# Mutating a minibinder against a Burkholderiales acyltransferase domain

The target was an acyltransferase domain-containing protein from Burkholderiales, and the sequence used may cover only one domain of it.

Target sequence: MAPLRGQRGRAMRREPAHPLDAHRGSARRAFRARTGDGLRRTAEIGVTKRKIAFMFAGQGSQYYQMGRELYESNPTFRMNMEHMDRLVQAQLGTSVIAVLYGPNGKAEPFTDIRFTHPAIFMVEFALARTLIALGVEPDCTLGASLGTFAALTVAHCCPMEEALAAVVRQALAIERHGPPGGMIAVLAKPALYEASPYLQARSVIGGRNFASHFVLSAPHEHLADIEGFLFQAEVPFLRIPAPYPFHGPWIDPLRAALLEASAGTRPRLSGIPVYCCAQGGALEAIPDDYLWQVARKEVAFSRVIAAMEASCPVDYVDCSPSGTLSTFLKYLLPKQADSRAFSAMVPFGRATEWLASVVEQLQPNGRGEQNMRGEIT

Starting binder, a minibinder of 69 residues: KERELDPKTIFIIKVLFRKNNRLQGNPYIVFIKLIDIIFDLEDKGVSPDEMEEEAEKRLDEKFDEFLKE

Folding the sequences together gives this model.
Amino acid sequence: MAPLRGQRGRAMRREPAHPLDAHRGSARRAFRARTGDGLRRTAEIGVTKRKIAFMFAGQGSQYYQMGRELYESNPTFRMNMEHMDRLVQAQLGTSVIAVLYGPNGKAEPFTDIRFTHPAIFMVEFALARTLIALGVEPDCTLGASLGTFAALTVAHCCPMEEALAAVVRQALAIERHGPPGGMIAVLAKPALYEASPYLQARSVIGGRNFASHFVLSAPHEHLADIEGFLFQAEVPFLRIPAPYPFHGPWIDPLRAALLEASAGTRPRLSGIPVYCCAQGGALEAIPDDYLWQVARKEVAFSRVIAAMEASCPVDYVDCSPSGTLSTFLKYLLPKQADSRAFSAMVPFGRATEWLASVVEQLQPNGRGEQNMRGEIT
Amino acid sequence: KERELDPKTIFIIKVLFRKNNRLQGNPYIVFIKLIDIIFDLEDKGVSPDEMEEEAEKRLDEKFDEFLKE
Repeated sequence: MAPLRGQRGRAMRREPAHPLDAHRGSARRAFRARTGDGLRRTAEIGVTKRKIAFMFAGQGSQYYQMGRELYESNPTFRMNMEHMDRLVQAQLGTSVIAVLYGPNGKAEPFTDIRFTHPAIFMVEFALARTLIALGVEPDCTLGASLGTFAALTVAHCCPMEEALAAVVRQALAIERHGPPGGMIAVLAKPALYEASPYLQARSVIGGRNFASHFVLSAPHEHLADIEGFLFQAEVPFLRIPAPYPFHGPWIDPLRAALLEASAGTRPRLSGIPVYCCAQGGALEAIPDDYLWQVARKEVAFSRVIAAMEASCPVDYVDCSPSGTLSTFLKYLLPKQADSRAFSAMVPFGRATEWLASVVEQLQPNGRGEQNMRGEIT
Repeated sequence: KERELDPKTIFIIKVLFRKNNRLQGNPYIVFIKLIDIIFDLEDKGVSPDEMEEEAEKRLDEKFDEFLKE
């Protein structure tokens, strides 16, 4: 069990093309024997203590074969994946591992929510457990959309078995009853939406990722019109590979079904804070309909990061399969920020080597010095 | 202060994204990776005039790695 107040070295690092540039990063600590706060003594050396935050993303960052190298080479990752797969197979009738690590290569679209929903949770949770086994423990977690289930679980707010069962039940409810629609990633300032009655009539902002990036949610009948508008405005955009209008009013027909899907899952606050993009900050209370709110409310990623940065420097560790949140975070952090962004998994080879480099840069004694490469925080 | 994508960089992203057919099944991953590559190139001081060529080169290298696994 992770200590509620204590942290052990969690607290200390770019481009996937160069592991040392992306993972990284060199300090001392003194230990005091009284009251078990010896790890806090190293903060006395004039270095601002930073927290380690594990971040968990939702739909969009998944691909076939995600985590395959770690599954083959890391016993902790494999054991967690296999344990969760047994639970899913009992519930779904099909092995998620068999689908995920089957014959479909990384270039094939991975969009069937019955499998993407649990696969994202499984990979993110297994990766978090692997980081913890390697000595990197979170002081807090951050969940975006579906990633909220992993964030709650890693923070001990919900047993993994209950969270995974709810993820599977939600996926089935959405597949069966989900109104058709979609989410469109837009590379522009939200002022574009605010100045466009055409977009306002057809969509809502479902997510805010950084200053030049937001997400629209819309029913199916409006998607082509929205895309045509963005094309004519010469704005880069694309559809997120989940054909449902999450984070907007058009998902409202699922409310009863999603409440039923999560009825057996009652998250409770724990000693590890959880930051939630649906609430726009730290969870201070968990209402009865919270897991519905996660699917329904705007994903306010930029707002949550702003709240965390107002408190203390943070080493953010993106546990998503493709580094989605860490990419957004790079744009949110000012150039002079003490905080750092790490991606624990990238879609390219060398996953084991990549992860080891991230762990090295997060070593407890490395908090006071940035690596000499492009890891500026 | 947050970093922003300037309009010239946004145009480069649009052109490169439209030209890259290699990961049509995973367009969101391509989109995110391109944004990440551009961040790294800007951080290293690559000029706006050279950005498209450098970003395309890096994107091609990453696609080769991605597709071979």

All structures and outcomes described here were predicted by computation, and none came from an experiment.

The site combined a largely hydrophobic surface, including target L187, P236, L238 and Y331, with loops bearing target Y63, K106 and F348. Helix 2 of the binder lay against target T324, T327 and Y331, while helices 1 and 3 and the loops extended the interface. Salt bridges reached target K106, K189, E234 and K330.

Each trial mutated the best design so far, called the reference, and was compared with it.

## Trial 1: E2S

The binder mutation E2S was predicted to be neutral. In the N-terminal loop, glutamate had hydrogen-bonded to the backbone of target A211 and rested against target A211 and L332. Serine kept only the L332 contact, and binder L23 also lost touch with target A107. These interactions apparently contributed little. The starting design remained the reference.

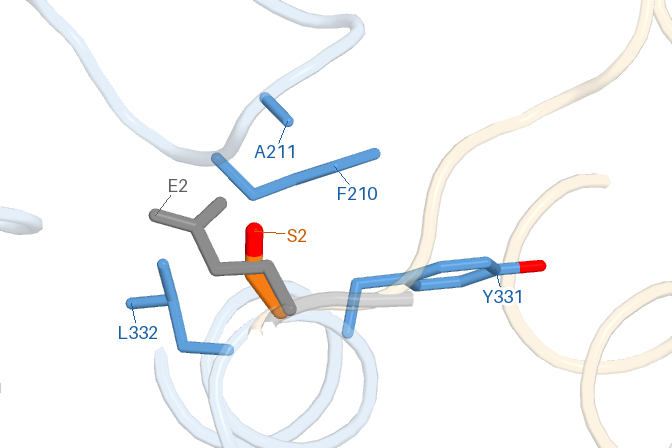
E2S near target A211 and L332, with the old side chain in gray, the new one in orange and target residues in blue. Throughout, dashed lines are the polar contacts of just the one model drawn; the discussion ignores those that don't recur across predictions.

## Trial 2: Y28N

With Y28N, in helix 2, the modelled interface improved. The tyrosine had nestled among target G60, A185, L238, I240, P241 and T324. The much smaller asparagine still touched L238 and formed a hydrogen bond to the backbone of G60. A compact amide may suit this exposed backbone better than a bulky ring, despite covering less surface. Y28N was carried forward.

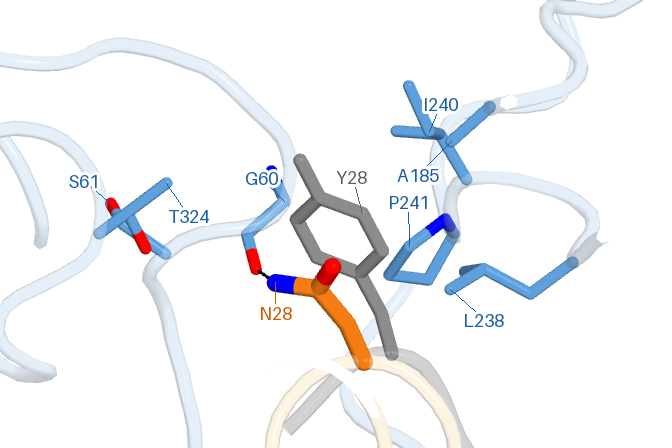
Y28N among target residues including G60, L238, I240 and P241.

## Trial 3: P48I

Introducing P48I into helix 3 left predicted binding about the same. Neither proline nor isoleucine made lasting contact with the target, which probably explains the tolerance. Elsewhere, binder L23, N26 and F31 lost contacts with target A107, E108 and L187, respectively, at no evident cost. The mutation was not kept.

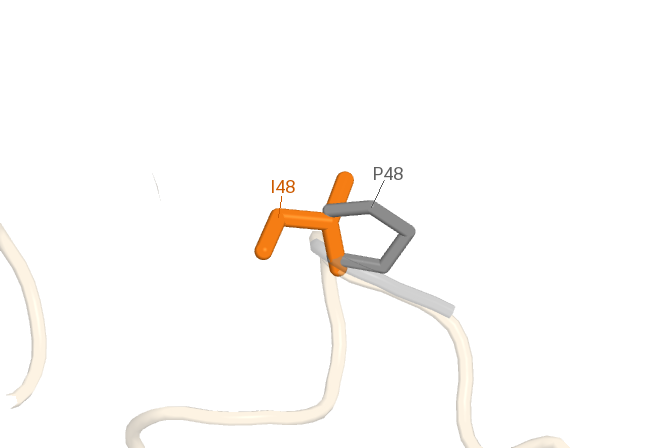
P48I, with no target residue near enough to be drawn.

## Trial 4: K62P

K62P, also in helix 3, was predicted to be strongly deleterious. Proline touched target F348 as lysine had, but the binder shifted on the target. Proline lacks the backbone NH needed for helical hydrogen bonding, so distortion of the helix is a plausible cause. The reference kept K62.

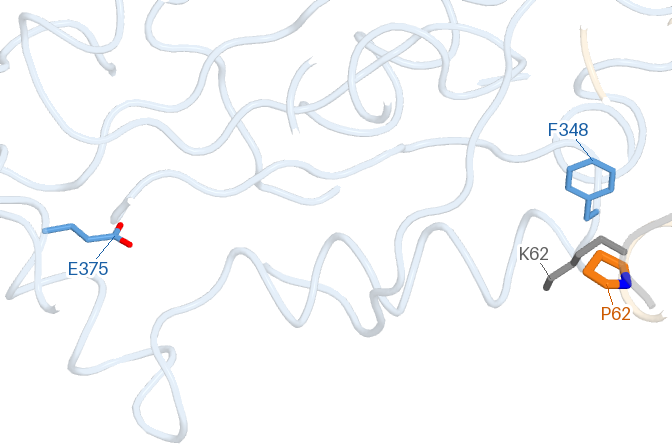
K62P beside target F348 and E375.

## Trial 5: I29L

By the model, I29L in helix 2 made the design neither more nor less likely to bind. Isoleucine had lain against target Y63 and F348, whereas leucine, in a shifted pose, reached only Y63. The two side chains share size and hydrophobicity, which may have sufficed despite their different branching. I29 was retained.

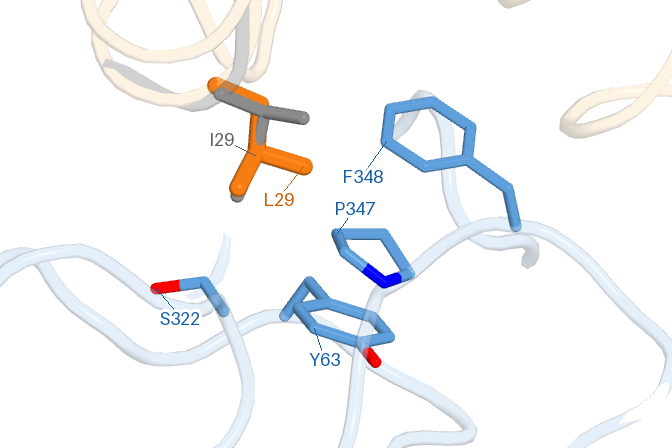
I29L with target Y63, S322, P347 and F348.

## Trial 6: K44E and E69Q

Together, K44E and E69Q had little effect on predicted binding. The charge reversal at position 44, in helix 2, involved no stable target contact before or after. At the binder's C-terminus, glutamate had only grazed target G105 and K106, and glutamine settled against K106. Closer packing may have been offset by losing a negative charge near that lysine. Neither mutation was adopted.

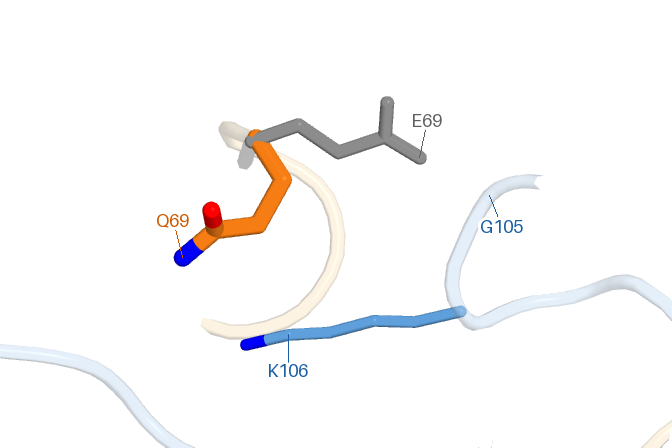
E69Q next to target G105 and K106.

## Trial 7: K33L and E65I

The pair K33L and E65I was predicted to be neutral. In helix 2, leucine preserved the lysine's contact with target F348 but gave up its salt bridge to target E375. In helix 3, isoleucine leaned on F348, which glutamate had merely brushed. Binder N28 gained a hydrogen bond to the backbone of target Q62 and contact with target P241, while binder I35 reached target F210. These gains may have balanced the lost salt bridge. The reference was unchanged.

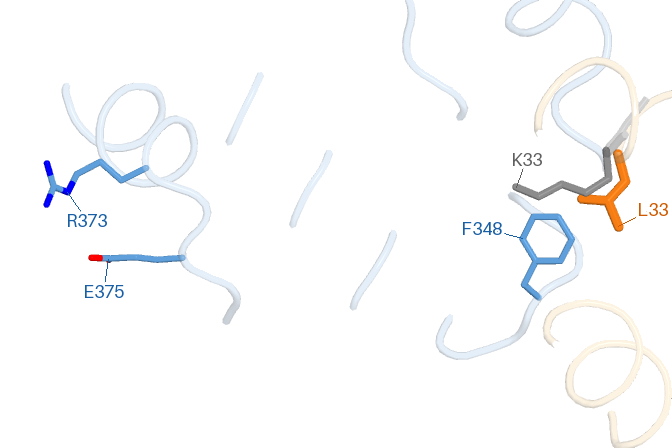
K33L near target F348, R373 and E375.

## Trial 8: K1M

K1M left the modelled interface about as favorable as before. The N-terminal lysine had skimmed target P334 and K335, and methionine made similarly faint contact with target L333 and P334. The pose moved, and binder F66 parted from target Y63. Position 1 seemed too peripheral to matter much, and the mutation was set aside.

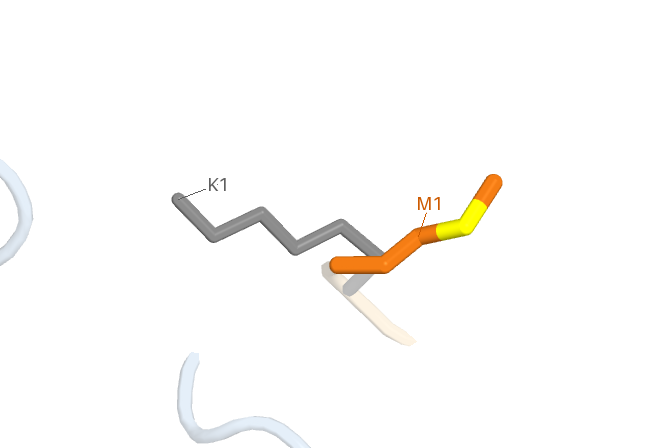
K1M, with the old binder overlaid on the new pose and no target residue close enough to draw.

## Trial 9: I29W, I38W and K62H

Combining I29W, I38W and K62H made the design far less likely to bind, by the model. In the reference, binder I29 had contacted target Y63 and F348, binder I38 had just reached target Y331, and binder K62 had rested on target F348. The mutant could not be placed reliably, so its contacts were unknown. Two large tryptophans in helix 2 may have crowded the interface or the binder's own core, but no single mutation could be blamed. All three were discarded.

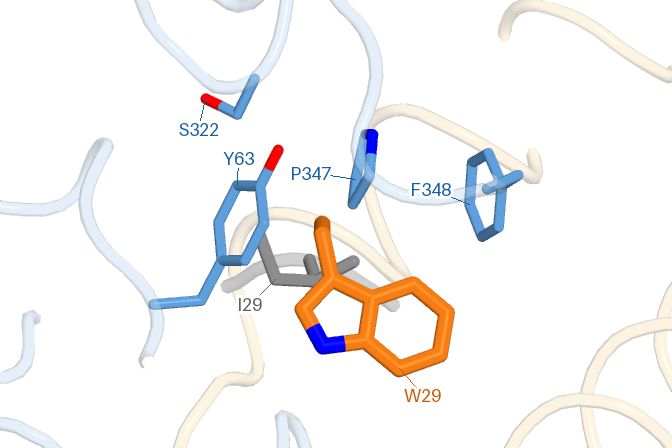
I29W with target Y63, S322, P347 and F348.

## Trial 10: R18K and D36E

R18K and D36E were jointly predicted to weaken binding. Both preserved charge and their main contacts: position 18, in helix 1, still touched target F231, and position 36, in helix 2, still formed a salt bridge with target K330. Binder D43 gained a salt bridge to target K335 and binder N28 met target P241, while binder N26 lost its hydrogen bond to the backbone of target E108. These mixed changes did not clearly explain the decline. The pair was dropped.

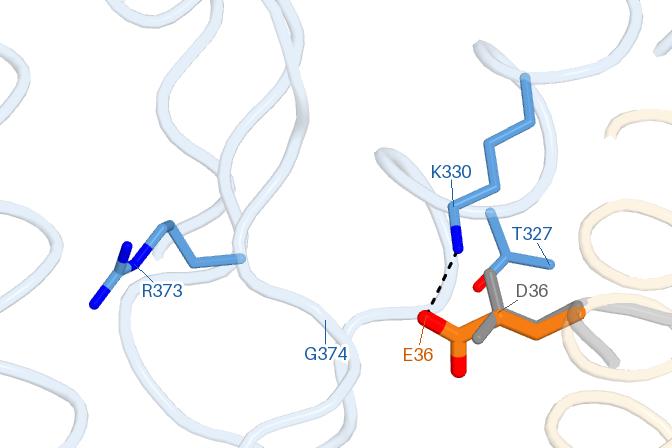
D36E alongside target T327, K330, R373 and G374.

## Trial 11: K1M, N21K and K33L

The combination of K1M, N21K and K33L was predicted to be beneficial. Methionine 1 lacked even the lysine's faint target contacts, and loop position 21 had no stable contact in either form. Binder L33 again kept target F348 while losing the salt bridge to target E375. The pose shifted, bringing binder N28 against target P241 and binder I35 against target F210, and separating binder F31 from target L187.

K1M had been neutral alone, as had K33L with E65I, but N21K was never tested separately, so the credit belonged to the set. The altered seating may have improved packing. This design became the reference.

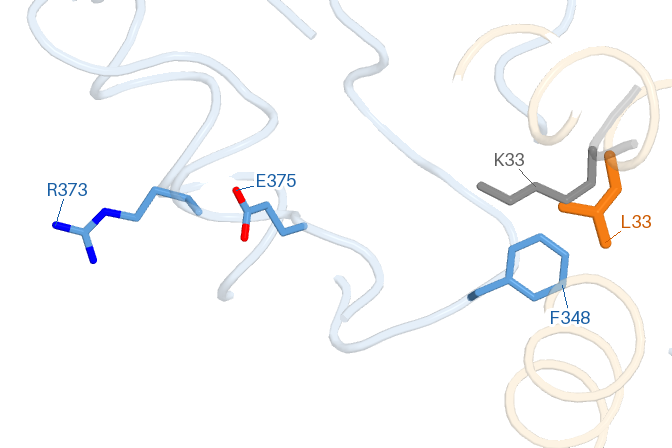
K33L shown with target F348, R373 and E375.

## Trial 12: N26Q and F31M

N26Q with F31M was predicted to strengthen binding. In the loop before helix 2, asparagine had hydrogen-bonded to the backbone of target K106, A107 and E108. The longer glutamine kept the bonds to K106 and E108 and lay against A107. In helix 2, phenylalanine had spanned target P236, F237 and L238, whereas methionine touched only L238, which binder P27 no longer contacted.

More flexible side chains may have eased the fit, although the contacts alone did not account for the gain and neither mutation was isolated. Both were carried forward.

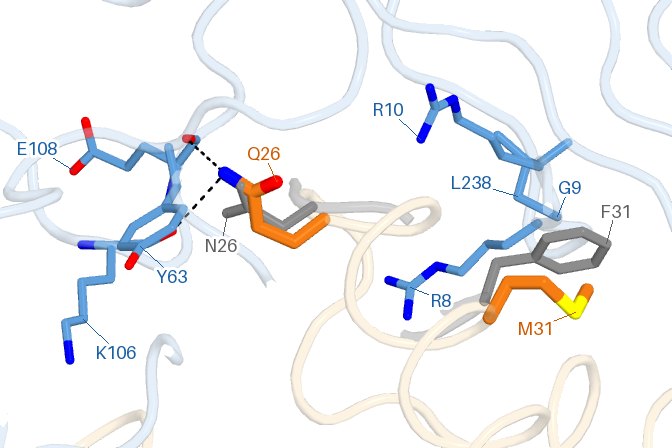
N26Q and F31M with target residues including Y63, K106, E108 and L238.

## Trial 13: I29L and S47P

Predicted binding was essentially unchanged by I29L and S47P. Leucine lost the isoleucine's contact with target Y63 and only brushed target P347. Loop position 47 made no lasting target contact as serine or proline. Binder R18 gained a hydrogen bond to the backbone of target F231, perhaps compensating for the lost packing. Neither mutation was kept.

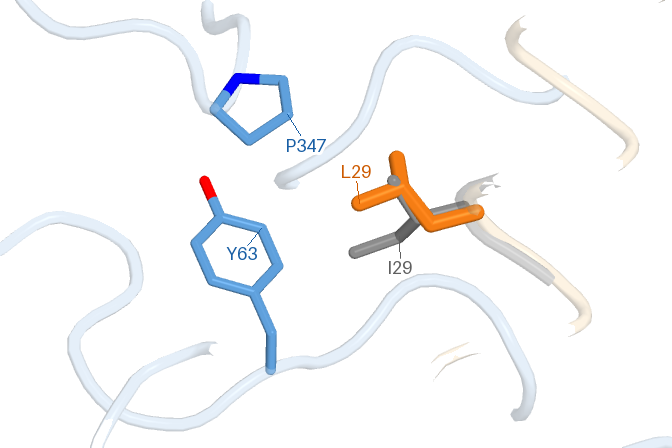
I29L near target Y63 and P347.

## The final design

The best design came from trial 12 and carried K1M, N21K, N26Q, Y28N, F31M and K33L. By the model, it was far more likely to bind than the starting design, and its interface was predicted with confidence.

Final sequence: MERELDPKTIFIIKVLFRKNKRLQGQPNIVMILLIDIIFDLEDKGVSPDEMEEEAEKRLDEKFDEFLKE

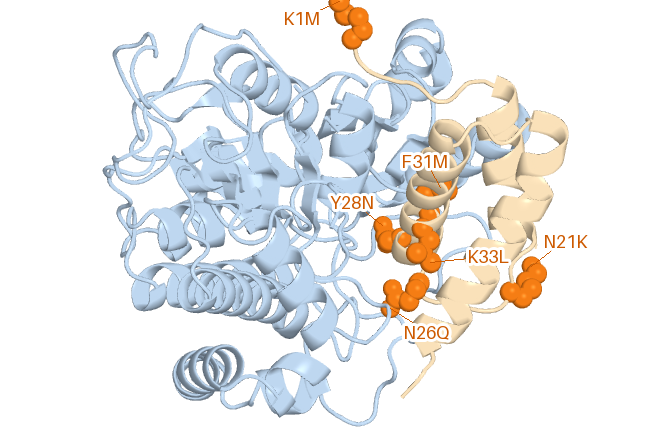
The final complex, with the target in pale blue, the binder in pale orange and side chains that differ from the start as orange spheres.

## What this target wants from a binder

The predictions favored a hydrophobic center, with binder L5, I32, I35 and F39 covering the surface around target L187, F210, T327 and Y331. Around it, binder E4, K14 and D36 formed salt bridges with target K189, E234 and K330. Of these binder positions only 36 was varied, so their importance was inferred mainly from the structures.

The clearest preference was for asparagine over tyrosine at binder position 28, although its hydrogen bond to target G60 did not persist in the final model. Favored combinations also placed glutamine at 26 against the backbone of target K106 and E108, methionine at 31 against target L238, and leucine at 33 against target F348. Binder position 29 accepted isoleucine or leucine.

The predictions argued against proline at binder position 62, against tryptophans at 29 and 38 combined with histidine at 62, and against pairing R18K with D36E, conservative as those mutations looked.